Scientist: The target is the restart primosome assembly protein PriB from an unclassified Nitrosospira: MAEFKVSHVSRQIEAGMARQVECEIFAVALAQMAETVIGITAGTKVKLIGFLAKKSRMSSQLVLHVNTIDLI

The starting minibinder is: SNPPVIFQGGDNGEASIGPYSDEEPSNESLLRFYKYVYRYLKTQLKAVEAEKDDSKAHKLYIKRIKDQIKLVKDAIKDLEKEIAEEAAAAAQ

The predicted pose of the binder on its target:
């Protein structure tokens, strides 16, 4: 199992101005995907396919369970 | 099967492997991201529902998208509550 963070940057309109908005989320990858993730350099742009689940029963945070990762 | 939720860059956002950090994301940052995901999933649901496919697999895919939307919607509500509690605590 590999636990990692994904940085997501989007453009949003605030008060009539375009602004970059950045956030980080937790992600997990299992089995062969975990080995793939370990080899990827921080800052590498990716396309992720997966599903969301709660980090724990008591948490407001969600974790992305990654099924597929493609480098772009 | 469990159809995936897709996060991809290029349209309204880019995803990258982030640098290692021990810090938790702020609640405001998470809220902005979950609102983005909520809108993305709603758009995807509309597209999938418009397909002419009556198969059992297609119906299950729709259900999985709807379940993800509910999960994200509930997380947004929790974050808004936590942000309000933080603001109240800061005022004391």
């Amino acid at each position: 199992m590999a636990e990692f963070k994904v940085s997501h940057v989007s453009r949003q309109i605030e008060a009539g101005m375009a602004r970059q908005v950045e956030c980080e989320i937790f992600a997990v990858a299992l089995a062969q995907m975990a080995e793939t993730v370990i080899g990827i350099t921080a800052g590498t742009k990716v396309k992720l396919i997966g599903f969301l689940a709660k980090k724990s029963r008591m948490s407001s945070q969600l974790v992305l369970h990654v099924n597929t990762i493609d480098l772009i | 099967s469990n159809p995936p939720v897709i996060f991809q860059g290029g349209d309204n956002g880019e995803a990258s492997i982030g640098p290692y950090s021990d810090e938790e994301p702020s609640n405001e940052s998470l809220l902005r991201f979950y609102k983005y995901v909520y809108r993305y999933l709603k758009t995807q649901l509309k597209a999938v529902e418009a397909e002419k496919d009556d198969s059992k697999a297609h119906k299950l895919y729709i259900k999985r998208i709807k379940d993800q939307i509910k999960l994200v919607k509930d997380a947004i509500k929790d974050l808004e509550k936590e942000i309000a509690e933080e603001a109240a605590a800061a005022a004391q």

Every structure and effect here is a computed prediction, with no binding measurements behind it.

What does E23Y do in the binder?

Colleague: It is predicted to be harmless. Either residue hydrogen-bonds to target K5 through its backbone, which may explain the tolerance. The tyrosine also rests against target E24, to no evident benefit.

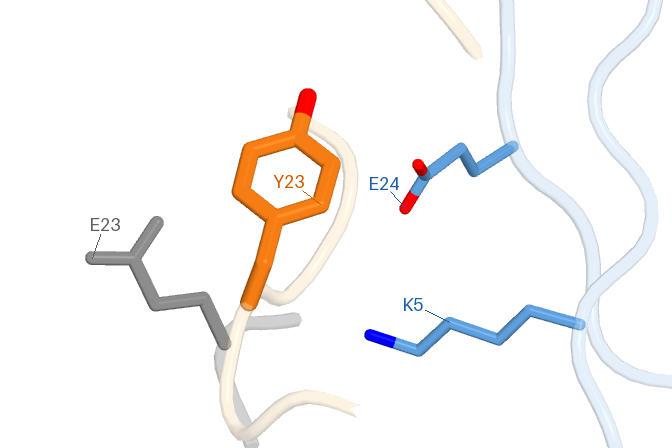
E23Y beside target K5 and E24, with the old side chain gray, the new one orange and target residues blue. Dashes in these pictures mark polar contacts in a single prediction; the text counts only contacts that most of the models share.

Scientist: And Y34E, in the first helix?

Colleague: Predicted affinity decreases sharply. Binder Y34 packs against target L62 and hydrogen-bonds to its backbone. The variant cannot be placed reliably, so its contacts are unknown, but a shorter, charged glutamate probably suits that hydrophobic spot poorly.

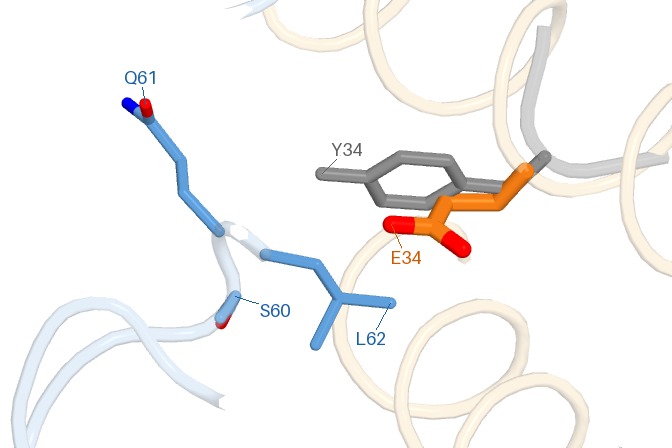
Y34E laid onto the earlier design's pose, near target S60, Q61 and L62.

Scientist: What about F7V/R32Y?

Colleague: The pair is predicted to be helpful, making this the best design so far. In the binder's first strand, F7 lies against target L64, whereas valine only grazes target K47 and L48. In the first helix, R32 contacts target V21; tyrosine keeps that, adds packing on target Q12 and R19, and hydrogen-bonds to both, using its backbone for Q12. This variant alone cannot assign the credit.

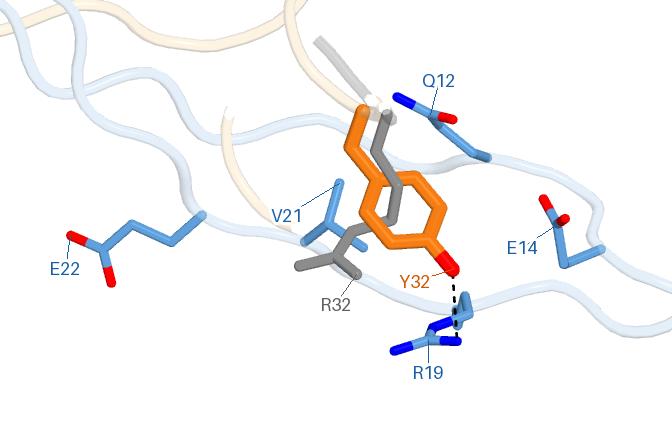
R32Y with target Q12, R19 and V21.

Scientist: Building on that, what does I6L do?

Colleague: The predicted effect is neutral. This loop isoleucine brushes target L48 and I49, while leucine reaches target L52 and forms a backbone hydrogen bond with target G50. The new contacts bring no clear gain, so isoleucine stays.

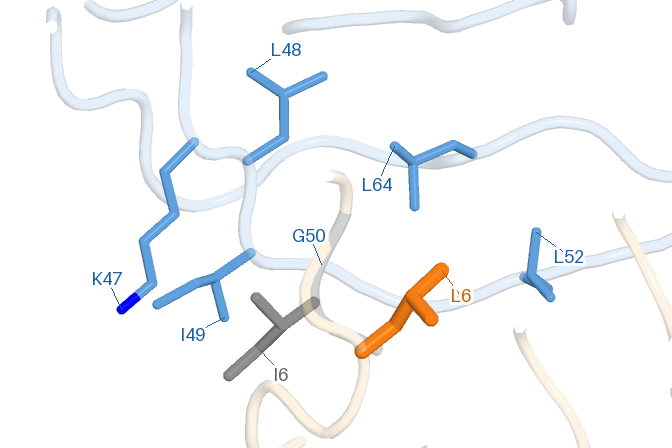
I6L with target L48, I49, G50 and L52.

Scientist: How does P19L fare?

Colleague: It is predicted to be harmful. The proline hardly meets target K5, and leucine packs against target A42, so contacts don't explain the loss. Perhaps proline's rigidity shapes the loop leaving the binder's second strand.

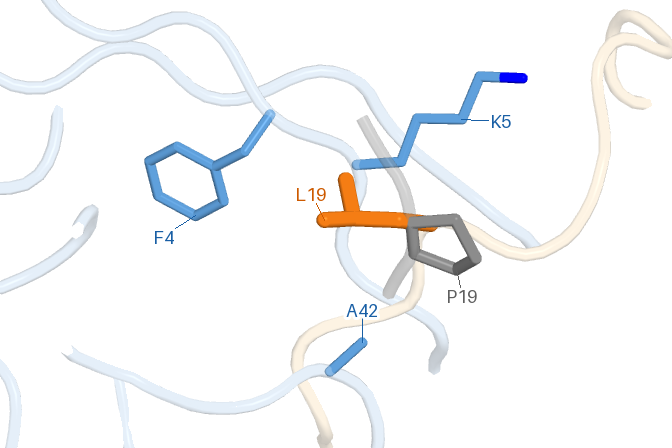
P19L near target K5 and A42.

Scientist: And Q68N, in the second helix?

Colleague: Predicted affinity decreases. Glutamine lies against target F51 and L52 and hydrogen-bonds to the L52 backbone. Asparagine has the same amide but is a carbon shorter, and apparently cannot reach: it only skims L52. Binder L71 loses touch with that residue too.

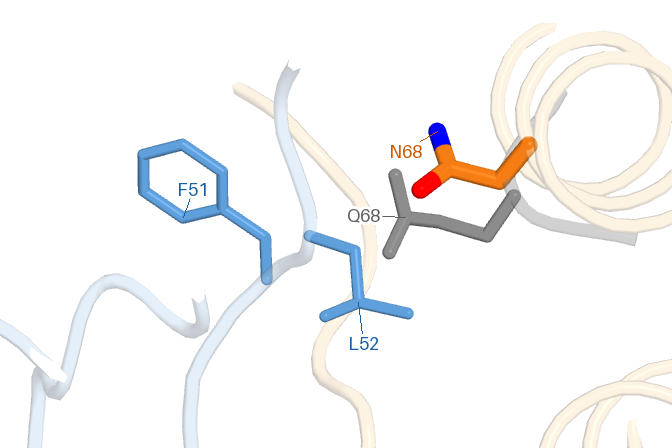
Q68N beside target F51 and L52.

Scientist: What happens with Y32D?

Colleague: That mutation is predicted to be harmless. Aspartate gives up the tyrosine's contacts with target Q12, but still meets target V21 and forms a salt bridge with target R19. The charge pairing may compensate for the missing ring. Tyrosine is retained.

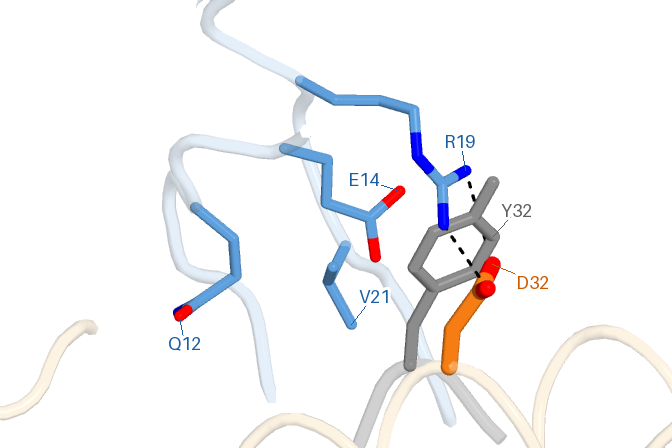
Y32D with target Q12, R19 and V21.

Scientist: What about G9L, in the first strand?

Colleague: The predicted effect is positive, and it becomes the best design so far. Glycine has only a glancing contact with target V46. Leucine packs against target H8 and L48 and makes a backbone hydrogen bond with L48. Binder V7 also bonds to the backbone of target G50, and binder Q8 and D11 gain packing, though binder E14 loses its salt bridge with target K45. Leucine plausibly fills a hydrophobic gap and steadies the strand pairing.

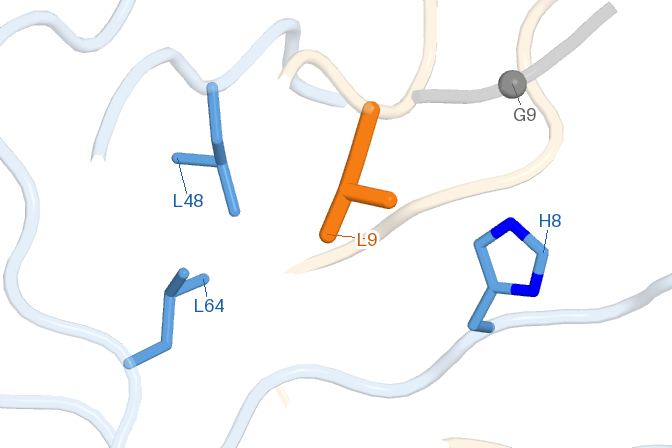
G9L, with the old binder laid onto the new pose, near target H8, L48 and L64.

Scientist: And L9Y at that position?

Colleague: It is predicted to be very harmful. Tyrosine keeps the backbone bond to target L48, but its side chain leaves that residue, lying against target V6 and H8 and hydrogen-bonding to H8. A rigid ring with a polar tip may fit poorly where leucine sits.

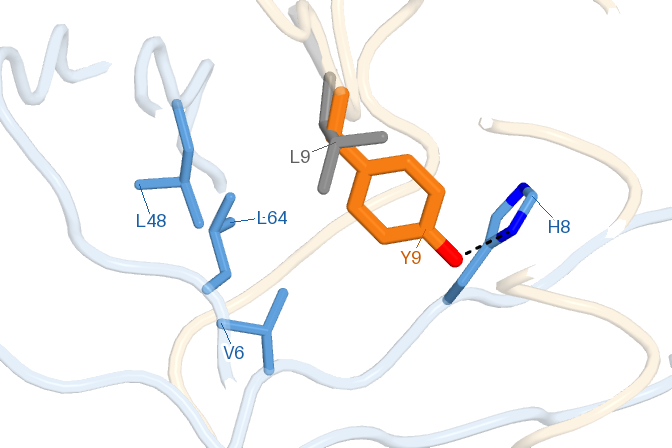
L9Y with target V6, H8 and L48.

Scientist: How does L9F compare with leucine?

Colleague: Predicted affinity decreases, though less than with tyrosine. The backbone bond to target L48 survives, but the ring contacts target L64 in place of H8 and L48. Hydrophobicity alone seems insufficient; shape probably matters too.

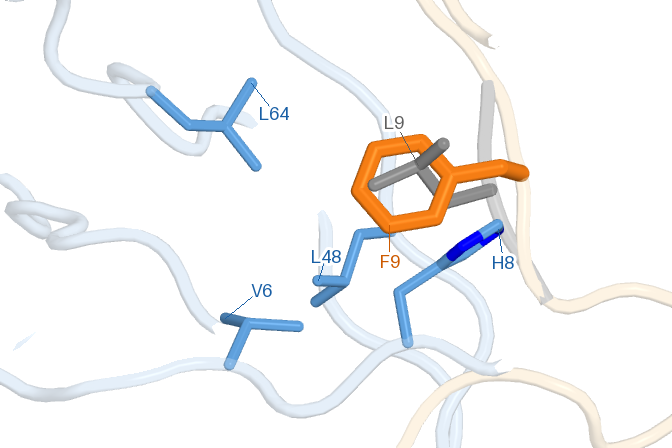
L9F with target H8, L48 and L64.

Scientist: What does I6T/S16A do?

Colleague: Together they are predicted to be harmless. Binder I6 now rests on target F51, and threonine trades that for a backbone bond with target G50. In the second strand, alanine preserves serine's backbone bond with target S7 and its packing on target G43, suggesting the hydroxyl is dispensable. Neither mutation is carried forward.

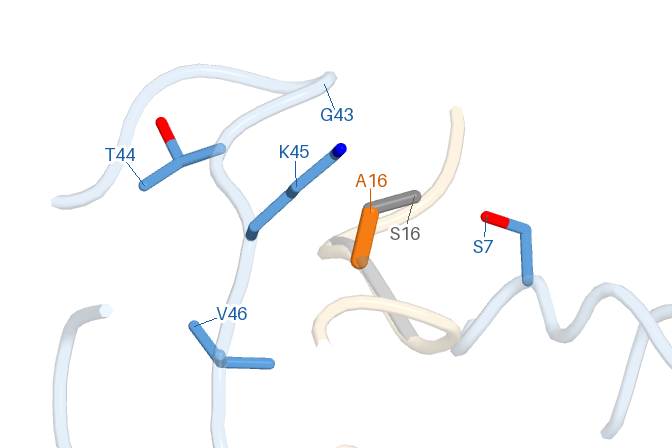
S16A near target S7 and G43.

Scientist: And A15M/Y36Q?

Colleague: The predicted effect is negative. Methionine keeps alanine's backbone bond with target V46 and adds contacts with target V6 and H8, while binder L9 loses its packing on target L48. In the first helix, Y36 lies against target H8 and S10, but glutamine scarcely reaches H8. Crowding by methionine, loss of the ring, or both could be responsible.

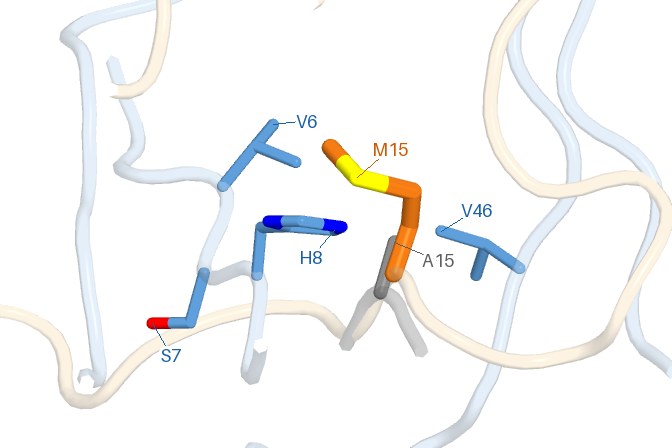
A15M with target V6, H8 and V46.

Scientist: What about Y32R, restoring the starting residue?

Colleague: Predicted affinity is essentially unchanged, so tyrosine stays. Here it packs on target Q12 and V21 and hydrogen-bonds to target E14. Arginine keeps V21 and bonds to the backbone of target E22. Three quite different side chains all touch V21 and fare similarly, which hints that F7V contributed to the earlier paired gain, although the surrounding design has since changed.

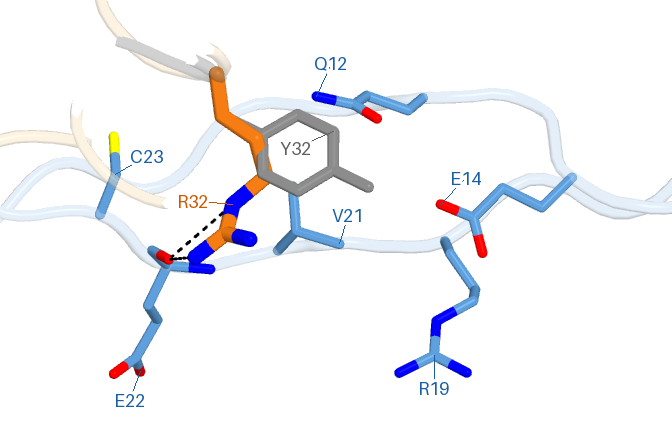
Y32R with target Q12, E14, V21 and E22.

Scientist: How does S21N/F33V fare?

Colleague: The predicted effect is neutral, and the pair is not kept. The loop serine is only marginally in contact with target K5 and F26, whereas asparagine hydrogen-bonds to K5. In the first helix, valine retains phenylalanine's packing on target C23 and I25 but loses H8. A gain could be masking a loss.

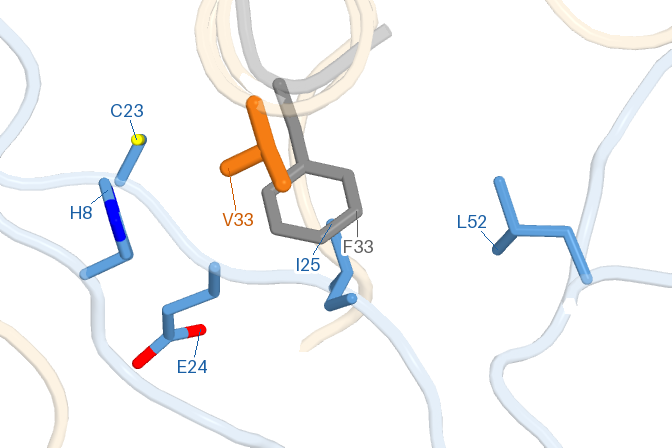
F33V with target H8, C23 and I25.

Scientist: And L9W?

Colleague: It is predicted to be harmful. Tryptophan lies against target V6, H8 and I25, losing both leucine's packing and its backbone bond with target L48. Binder V5 and Q8 also lose contact with target I49. As with the other aromatics, the ring seems a poor fit, here perhaps displacing the strand.

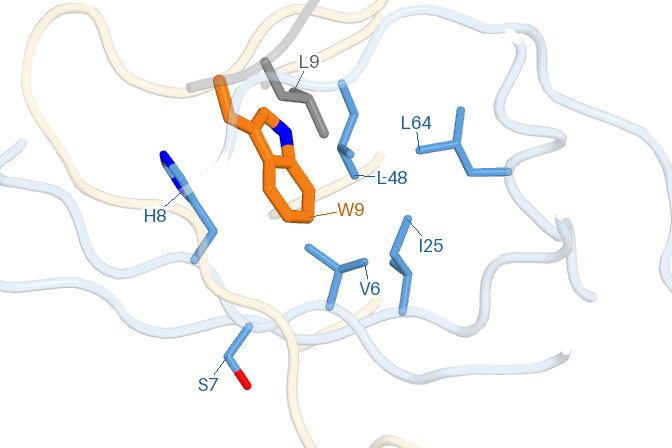
L9W with target V6, H8, I25 and L48.

Scientist: What does G18M do, in the second strand?

Colleague: Predicted affinity increases, giving the best design so far. Methionine keeps glycine's backbone bond with target K5 and adds side-chain packing on target K5 and S7. Nearby, binder Y20 shifts from target I40 and A42 toward E3 and F26. A flexible, nonpolar side chain can lie along lysine's hydrocarbon stem, and replacing glycine may also steady the strand.

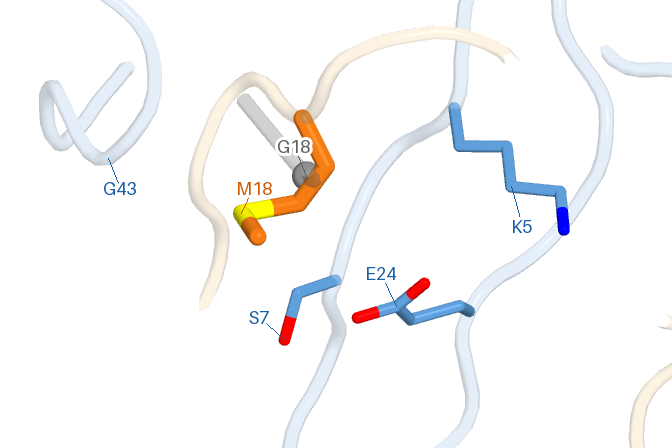
G18M with target K5 and S7.

Scientist: Which design is best overall?

Colleague: The one carrying F7V/G9L/G18M/R32Y. Its interface is modelled with confidence, and its predicted affinity is far above that of the start.

Its sequence is: SNPPVIVQLGDNGEASIMPYSDEEPSNESLLYFYKYVYRYLKTQLKAVEAEKDDSKAHKLYIKRIKDQIKLVKDAIKDLEKEIAEEAAAAAQ

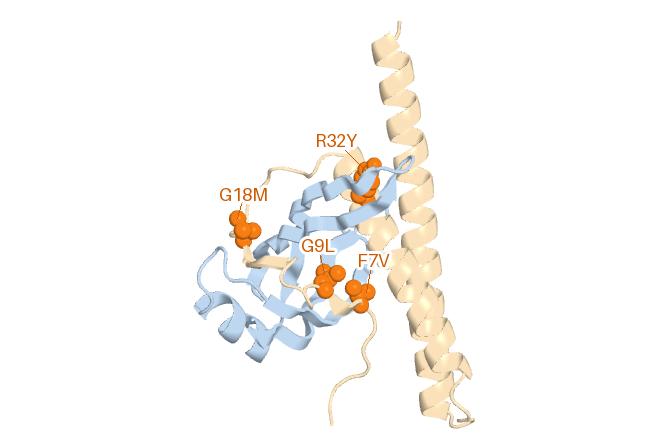
The final complex, with the target pale blue, the binder pale orange and side chains that differ from the start as orange spheres.

Scientist: So what does this target want from a binder?

Colleague: The predictions favor backbone pairing supported by well-fitted nonpolar side chains. Binder V7 and L9 pair with target G50 and L48, while binder residues 14 to 18 bond with target K5, S7, V9, G43, T44 and V46. Leucine at binder position 9 and methionine at 18 both improve on glycine. Leucine's packing on target L48 comes and goes without always costing anything, so its overall fit probably matters more than that contact.

On the helices, the predictions favor binder Y34 against target L62, and binder Q68, long enough to reach the backbone of target L52. Binder I17 and F33 supply further hydrophobic packing, though neither is changed in isolation. Binder positions 6, 23 and 32 tolerate the alternatives tried.

The mutations to avoid in the binder are aromatics at 9, glutamate at 34, asparagine at 68, leucine in place of P19, and A15M/Y36Q together. Added contacts alone do not reliably raise predicted affinity.